The surface that the binder covered on its target, a Bacillaceae 5-formyltetrahydrofolate cyclo-ligase, ran from the N-terminal helices across several loops to a pair of strands, and mixed hydrophobic patches with charged side chains. The binder was an antibody Fv. Its structures and all changes in its binding were computed, and none was measured.

Target sequence: MVDKKQLRKMIMQQLTEMPSEQYTSLSEKLASQLFLTSHWQQSKVVALTISRFPEVDTFPIINKAWSEGKQVAIPKCLPKTREMNFRIFSSYDNLEVVYSGLQEPVVDKTKSVQPSEIDLLIVPGVAYTLKGDRIGFGGGYYDRYLVDYNGFTLSLAFPQQVVNKIPLDQHDLPVQKIITITE

Starting Fv: VH: QVQLVESGPEMRKPGESLKISCKTSGYLMRLNQLAWVRQLPGKGLQWMGIIFPGLSTARYHPSVQGHVTMSTDSSLTTAYLQWSSLKASDTGIYYCARALTFGFVPLGQDSWGQGTLVTVSS VL: DIQLTQSPDSLAVSLGERATINCKSSQSLYDEDTDDNYLAWYQHKSGQPPKLLFFWALGRASGVSDRFSGSGSGTDFTLTIDNLQAEDVALYYCQHLTGDNGNFGQGTKLEIK

Modelled complex:
């Protein structure tokens, strides 16, 4: 069994080699499947991340949410505690770039939202099983957040990110649904 | 296929303006970062800064802050590096490069332009 | 500000032998969140753009020969080229990928002895 560090590196290498046309096509297919779920259709507040290649493209999802009158929350990370503060933003002008190119909400232009106010949380990660097992980027931010989150959780996964087994520890928390591409 | 194609060689005098370009294809600029790296005569590679397309935001190395401007076109396919007033010490080769990350994990500059020679002399 | 010091500044190595290039960082490049070191290695041949060899000190980039290997952690990193070939003549650079800027080492010139 490959350990978590090795699995992350293997998946990241595979994803970064993806041609842009494939990346765009698969991202659009995943978004379309998401929009057909009852959890998406019934949600009023959706939380997710601002994507960068090779993450599943979340911009179409954010734009769709706004076009449907949903509120969209994105995280501001607190590195000292590994906590996240999700904040409602209404425009890409509400964002700032922090270290490593992450885009985070500007506090003065956004409103904090509590876990209980988020209907749907789209959880990022590096690798998944179809049962909902997940590993992230190593900081434990979502595993920590999920402890107190009681809404619905799902992840969007490229085919390369779905594996049969993940080397989990007791702090790795699953998601309730995996949306991926099947033939 | 990822490609970055830079504009051709330039000759200028001190005090003149210049804008060089880096045209990208084969990837989505809006989802990536782009770095500028230069090599001055007799020196090694020097990171100049990085632009985050779509946000019109750049971070500059202190040695070039206030001296150069990094920008992109509205279609997010071409990046620019420009000087309002060149110095002879700006003579060198200027590279654009895709700066790749995954989440918050940096992967370095994985794809490079061919370089633009800029010569500034009286 | 993080400074990278490479050693040696230049070296000459016989064909088929091993070349070793060191990079020392003024601060640790280790990230405990990812359990990785954010250091990259580049090859820069005359008349060509730089080529990424390794990311995270040990992660081989696509198309890089297995004669090249990266090692090290924290502040001390090494690039090793086994079975040196004429095509390996180049300048080699390390780069840190942490903080607000990505400074390069001063470079190491590799020549055939």
């Amino acid at each position: 069994m490959v350990d978590k560090k090795q699995l992350r590196k293997m998946i990241m290498q595979q994803l970064t080699e993806m041609p842009s046309e494939q990346y765009t096509s698969l991202s659009e297919k995943l978004a379309s499947q998401l929009f057909l779920t009852s959890h998406w259709q019934q949600s009023k507040v959706v939380a997710l991340t601002i994507s960068r290649f090779p993450e599943v493209d979340t911009f179409p999802i954010i734009n769709k949410a706004w076009s449907e009158g949903k509120q969209v929350a994105i995280p501001k990370c607190l590195p000292k505690t590994r906590e996240m503060n999700f904040r409602i933003f209404s425009s890409y002008d509400n964002l700032e770039v922090v270290y490593s190119g992450l885009q985070e909400p500007v506090v003065d232009k956004t409103k904090s939202v509590q876990p209980s106010e988020i209907d749907l949380l789209i959880v990022p990660g590096v690798a998944y099983t179809l049962k909902g097992d997940r590993i992230g980027f190593g900081g434990g931010y979502y595993d920590r957040y999920l402890v107190d989150y009681n809404g619905f959780t799902l992840s969007l996964a490229f085919p390369q990110q779905v594996v049969n087994k993940i080397p989990l520890d007791q702090h790795d928390l699953p998601v309730q649904k995996i949306i991926t591409i099947t033939e | 296929q990822v490609q970055l194609v830079e504009s051709g060689p330039e000759m200028r005098k001190p005090g003149e303006s210049l804008k060089i370009s880096c045209k990208t294809s084969g990837y989505l600029m809006r989802l990536n970062q782009l770095a500028w790296v230069r090599q001055l005569p007799g020196k090694g590679l020097q990171w100049m800064g990085i632009i985050f397309p779509g946000l019109s935001t750049a971070r500059y190395h202190p040695s070039v802050q206030g001296h150069v401007t990094m920008s992109t076109d509205s279609s997010l396919t071409t990046a620019y590096l420009q000087w309002s007033s060149l110095k002879a010490s700006d003579t060198g080769i200027y590279y654009c490069a895709r700066a790749l990350t995954f989440g918050f994990v940096p992967l370095g500059q994985d794809s490079w332009g061919q370089g633009t020679l800029v010569t500034v002399s009286s | 500000d993080i400074q990278l010091t490479q050693s040696p500044d230049s070296l000459a190595v016989s064909l088929g032998e091993r070349a070793t290039i060191n990079c020392k960082s003024s601060q640790s490049l280790y990230d405990e969140d990812t359990d990785d070191n954010y250091l990259a290695w580049y090859q820069h041949k005359s008349g060509q753009p730089p080529k990424l060899l390794f990311f995270w000190a040990l992660g081989r980039a696509s198309g890089v020969s297995d004669r090249f290997s990266g090692s090290g952690s924290g502040t001390d990193f090494t690039l090793t080229i086994d079975n040196l070939q004429a095509e390996d003549v180049a300048l080699y650079y390390c780069q840190h990928l942490t903080g607000d800027n990505g400074n390069f080492g001063q470079g190491t010139k590799l020549e055939i002895k």

Numbering is sequential along each chain and follows no antibody scheme. Binder residues are marked VH or VL, and unmarked residues belong to the target. At the outset, CDR-H3 lay against Met12, Arg52 and Phe137, flanked by CDR-H1 at Tyr23 and Phe53 and CDR-H2 at Val97. Acidic CDR-L1 residues paired with Lys5, Lys9 and Arg82. Each step edited the current lead and was compared with it.

Predicted binding after VH R98Y, the first step, was far weaker, and the edit was discarded. The CDR-H3 arginine had only grazed Phe53, yet with tyrosine the complex could not be modelled reliably. So slight a contact did not explain the loss; the arginine may have supported the loop's conformation.

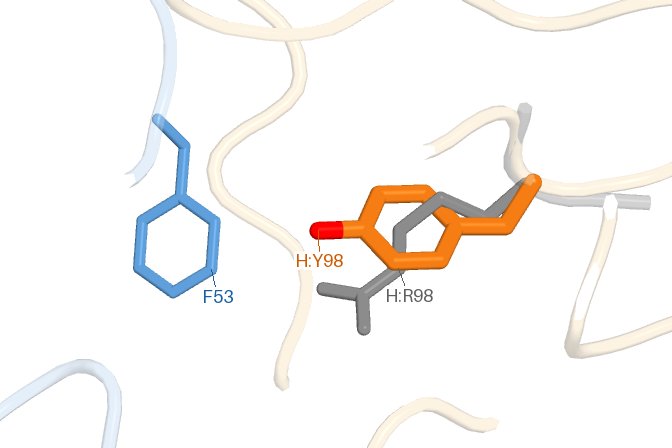
VH R98Y beside target Phe53, with the old side chain gray, the new one orange and target residues blue. In every panel, a dashed line is a polar contact in that particular model; the text counts only contacts that most of the models share.

The modelled grip of the VH T101G variant on the target tightened, and it became the current lead. The CDR-H3 threonine had lain against Arg52 and hydrogen-bonded to it, whereas glycine hardly reached it. VH Gln33 now made both kinds of contact with Arg52 and also met target Gly101. Removing a side chain probably made room for a better-placed partner.

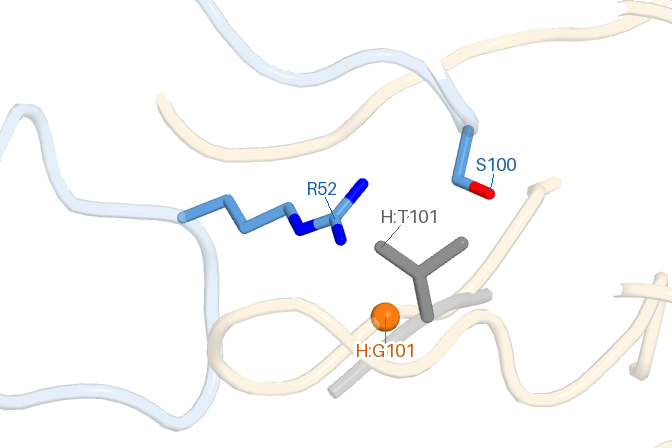
VH T101G with target Arg52 and Ser100.

As a result of VH N32D and R59K with VL D35S and R60G, predicted affinity was lost, and the lead was retained. VH positions 32 and 59 drew back from Phe53 and Val97, respectively. VL Ser35 kept a backbone hydrogen bond to Lys5 but no longer rested against it, while VL position 60 stayed marginal. Several thinned contacts may have added up.

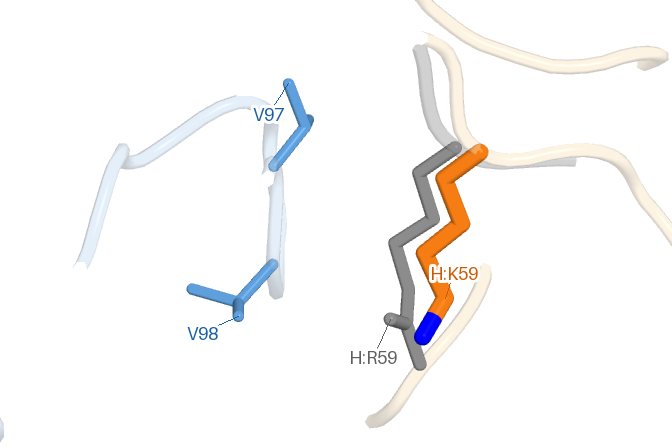
VH R59K with target Val97 and Val98.

When VH L28N, L31P and R59L and VL D33N were introduced into the current lead, modelled binding was weakened, and the set was dropped. VH Asn28 gained a hydrogen bond to Thr24, and VH Leu59 reached Tyr99. However, VH Pro31 lacked the leucine's contacts with Asp57 and Phe59, VH Arg30 lost its salt bridge to Asp57, and the bridge from VL position 33 to Arg82 became a neutral hydrogen bond. The losses apparently outweighed the gains.

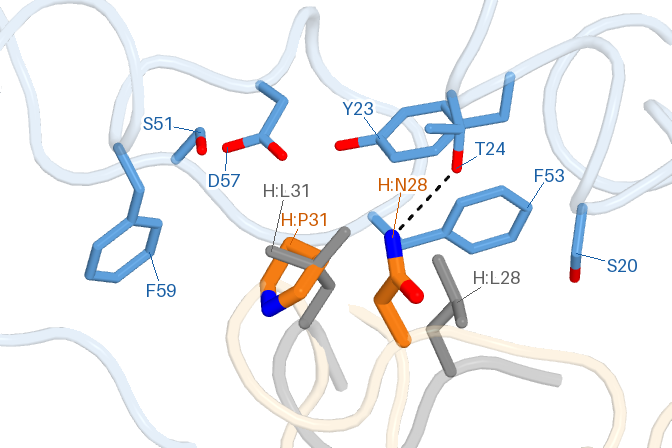
VH L31P and L28N with target Tyr23, Thr24, Phe53, Asp57 and Phe59.

Binding after VH F102Q and VL R60H was predicted to be weaker, and neither was kept. VH Phe102 had occupied a largely hydrophobic pocket lined by Met12, Leu15, Pro54, Glu55, Val126 and Phe137. Glutamine lost Leu15 and Val126, while VL position 60 only brushed Gln13 before and after. A polar amide in that pocket was the likelier cause.

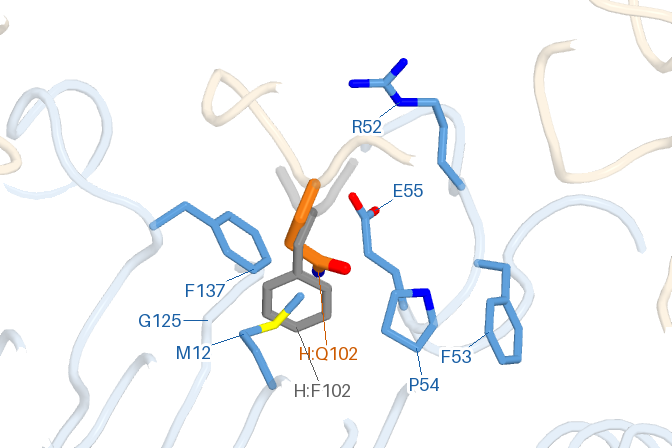
VH F102Q with target Met12, Pro54, Glu55 and Phe137.

The computed grip of the VH F104G variant loosened, so the phenylalanine stayed. Its ring had nestled among Cys77, Leu102, Phe137, Tyr141 and Tyr142, whereas glycine merely skimmed Ser100 and Leu102. The backbone hydrogen bond from VH Gly103 to Arg52 also disappeared. Glycine probably left this hydrophobic patch uncovered and may have made the loop too flexible.

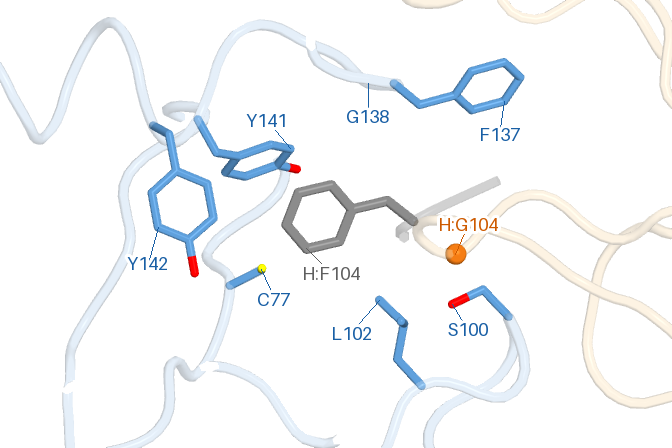
VH F104G with target Cys77, Leu102, Phe137, Tyr141 and Tyr142.

VH T57F with R59D cost a great deal of predicted affinity and was rejected. In CDR-H2, VH Phe57 leaned on Val97 but could not reproduce the threonine's hydrogen bond to Gln103. VH Asp59 left the interface, where the arginine had lain against Val97, and VH Leu55 lost Tyr92. Either edit could have unsettled the loop.

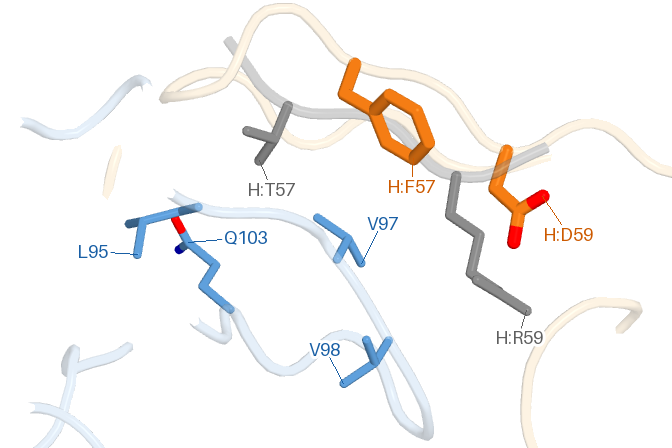
VH T57F and R59D with target Val97, Val98 and Gln103.

When VL S62P was introduced, predicted binding was left essentially unchanged, and the lead stood. The serine had made only glancing contact with Glu17, and proline made no lasting contact, as might be expected of a position on the rim.

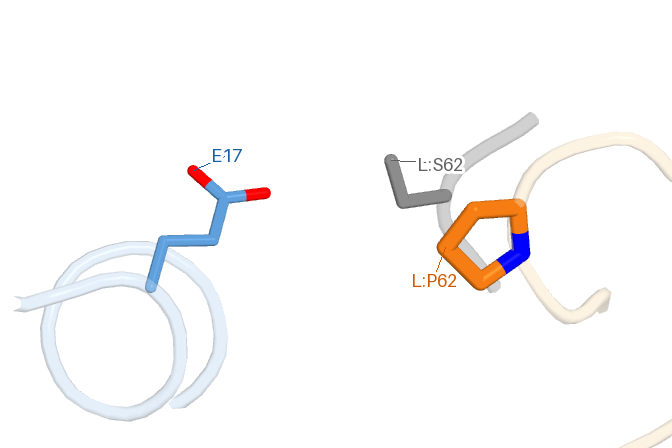
VL S62P near target Glu17.

Modelled binding after VH Q33E was weaker, and the edit was set aside. Glutamate formed a salt bridge with Arg52, but it no longer lay along that side chain and lost the hydrogen bond to the target Gly101 backbone. VH Thr57 also released Gln103. The ion pair may not have repaid the cost of removing a carboxylate from water.

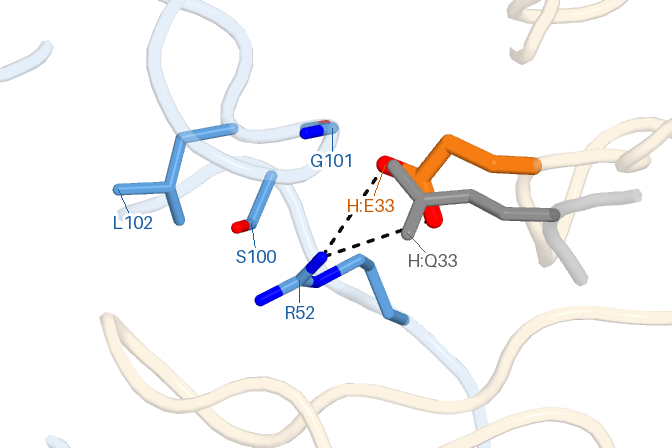
VH Q33E with target Arg52 and Gly101.

With VH R98F and VL D31F, the predicted grip loosened sharply, and both were discarded. VH Phe98 had no persistent target contact, and VL position 31 exchanged a salt bridge with Arg82 for contact with Tyr99. The Fv shifted on the target, and VH Gln33 lost Arg52. The earlier result with tyrosine suggested that an aromatic ring at VH position 98 could account for much of this.

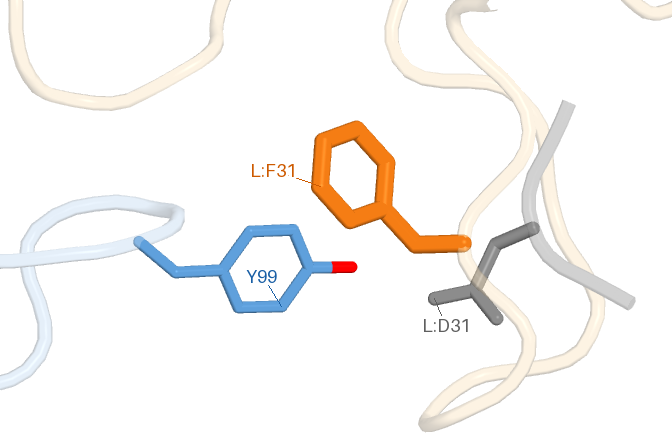
VL D31F with target Tyr99, the old binder overlaid on the new pose.

As a result of VH L55D with VL D33S, T34V and G59Y, computed affinity was lost, and the lead was unchanged. VH Asp55 gave up the leucine's close contacts with Phe59, Tyr92 and Gln103. VL Ser33 bonded to Gly139 through its backbone but lacked the Arg82 salt bridge, and VL Val34 eased away from Gly138. A new contact between VL Tyr59 and Lys9 apparently could not compensate.

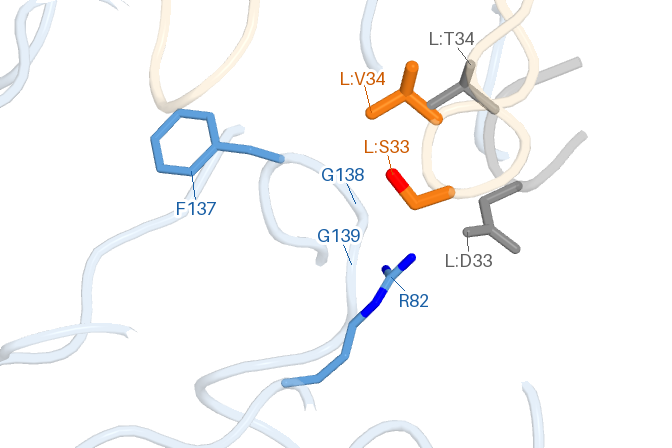
VL D33S and T34V with target Arg82, Gly138 and Gly139, the old binder overlaid on the new pose.

When VH N32R, T57V and P106K and VL D100I were introduced, modelled binding was greatly weakened, and none was adopted. The original residues had contacted Phe53, Gln103, Ser100 and, faintly, Tyr99, respectively. Valine lacked the hydroxyl that could bond to Gln103, but no dependable structure emerged from which to assign a cause.

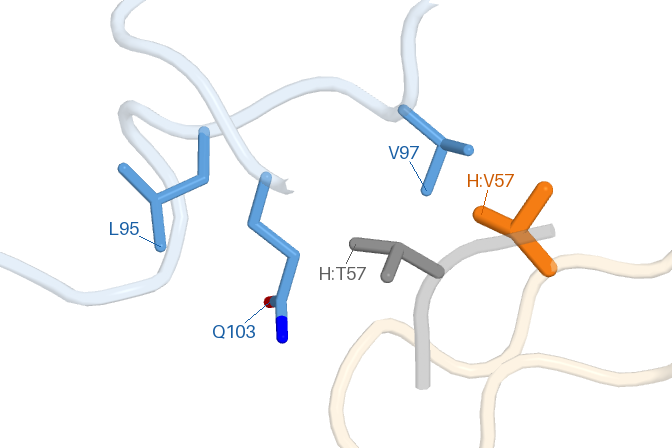
VH T57V with target Leu95, Val97 and Gln103.

Predicted binding after VH G101E and VL T98S was weaker, and the pair was dropped. VH Glu101 formed a salt bridge with Arg52, while VH Gln33 and VH Gly103 lost their hydrogen bonds to it. The VL edit removed only a faint contact with Tyr99. Like threonine before it, a side chain at VH position 101 seemed to displace other partners of Arg52.

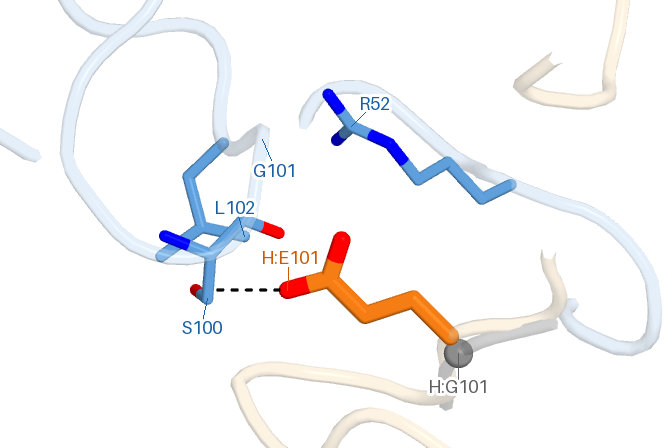
VH G101E with target Arg52, Ser100 and Gly101.

The modelled grip of the variant carrying VH Q33F, F102M, V105L and P106D tightened, and it became the current lead. VH Phe33 replaced hydrogen bonds with close contact against Arg52, Val97 and Gly101, possibly through a cation–π interaction with the arginine. VH Met102 reached Leu15 and Val126, as glutamine had not. VH Leu105 added Met12 to its Phe137 contact, while VH Asp106 withdrew somewhat from Ser100. Broader nonpolar contact was a plausible explanation, although no edit was tested alone.

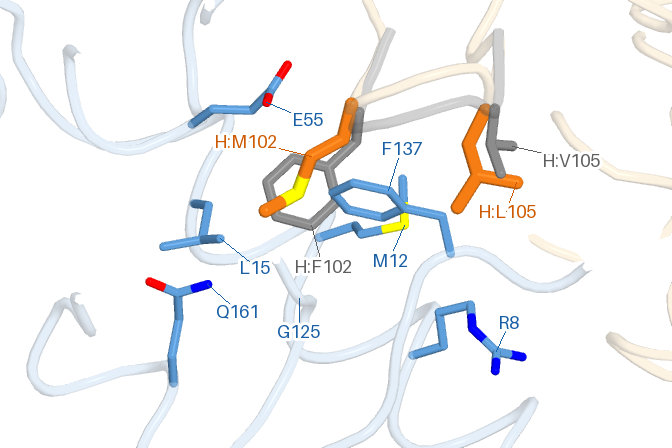
VH F102M and V105L with target Met12, Leu15, Glu55 and Phe137.

As a result of VH M29F and L107M, predicted affinity was gained, and both were carried forward. VH Met107 kept the leucine's contact with Met12 and extended along the helix to Thr16, and VH Arg59 picked up Val98. Neither residue at VH position 29 held the target, so any contribution there was presumably indirect.

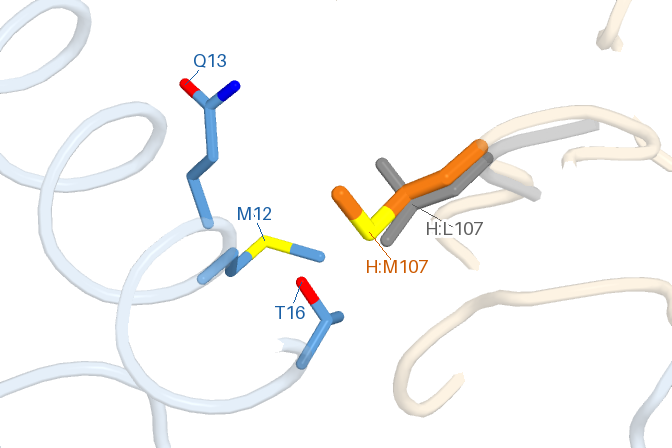
VH L107M with target Met12, Gln13 and Thr16.

When VL D100E was introduced, computed binding was left much as it was, and the edit was not retained. Both acids only skirted Tyr99 and Ser100, so the extra methylene appeared to offer nothing.

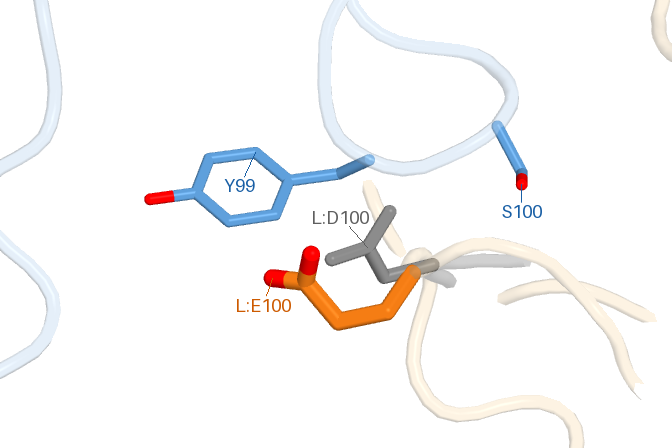
VL D100E with target Tyr99 and Ser100.

Binding after VH F104P and D106Y with VL D36E and S62G was predicted to be about the same, and the lead was kept. VH Pro104 met Phe137 in place of the phenylalanine's Tyr99, Leu102 and Tyr141, while VH Tyr106 settled against Ser100. VL Glu36 preserved the Lys9 salt bridge and added Lys5, and VL Gly62 lay clear of the target. Unlike glycine, proline at VH position 104 retained a hydrophobic contact, although its companions may have masked a loss.

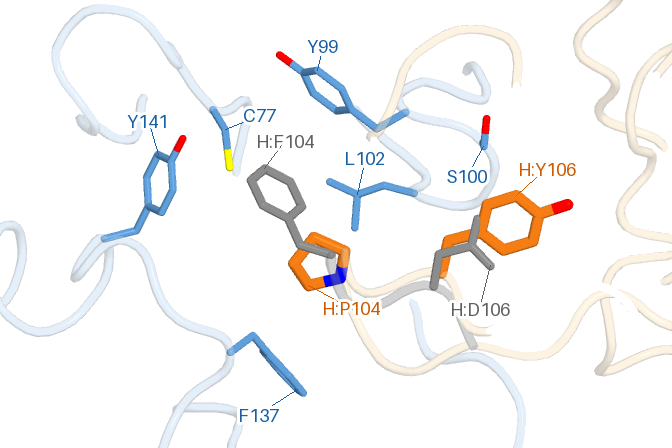
VH F104P and D106Y with target Tyr99, Ser100, Leu102, Phe137 and Tyr141.

The best design overall therefore carried VH M29F, Q33F, T101G, F102M, V105L, P106D and L107M, with VL unaltered. Its interface was modelled with confidence, and its predicted binding was far stronger than at the start.

Final Fv: VH: QVQLVESGPEMRKPGESLKISCKTSGYLFRLNFLAWVRQLPGKGLQWMGIIFPGLSTARYHPSVQGHVTMSTDSSLTTAYLQWSSLKASDTGIYYCARALGMGFLDMGQDSWGQGTLVTVSS VL: DIQLTQSPDSLAVSLGERATINCKSSQSLYDEDTDDNYLAWYQHKSGQPPKLLFFWALGRASGVSDRFSGSGSGTDFTLTIDNLQAEDVALYYCQHLTGDNGNFGQGTKLEIK

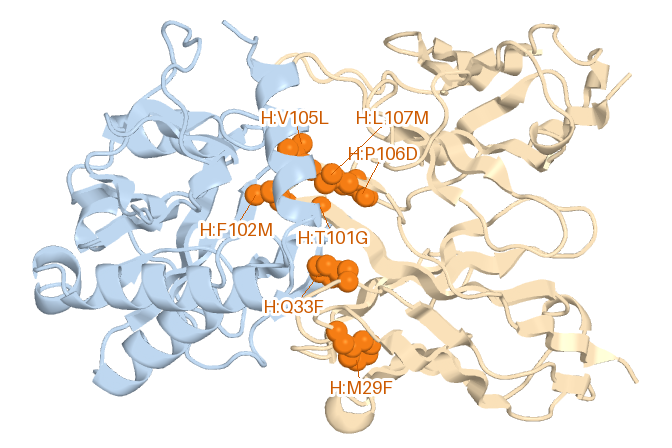
The final complex, with the target pale blue, the binder pale orange and side chains that differ from the start as orange spheres.

The predictions favored a hydrophobic CDR-H3 against Met12, Leu15, Thr16 and Phe137, with methionine or phenylalanine at VH position 102, a nonpolar ring at 104, and leucine and methionine at 105 and 107. Around Arg52, they favored glycine at VH position 101 and accommodated phenylalanine at 33. The flanks were best served by VH Leu31 and VH Leu55 against Phe59, VH Thr57 bonded to Gln103, VH Arg59 along Val97, and CDR-L1 acids facing Lys5, Lys9 and Arg82, although most of this evidence came from combined edits. The changes to avoid were glutamates facing Arg52, glutamine at VH position 102, glycine at VH position 104 and, above all, an aromatic replacement for VH Arg98, which mattered despite hardly contacting the target.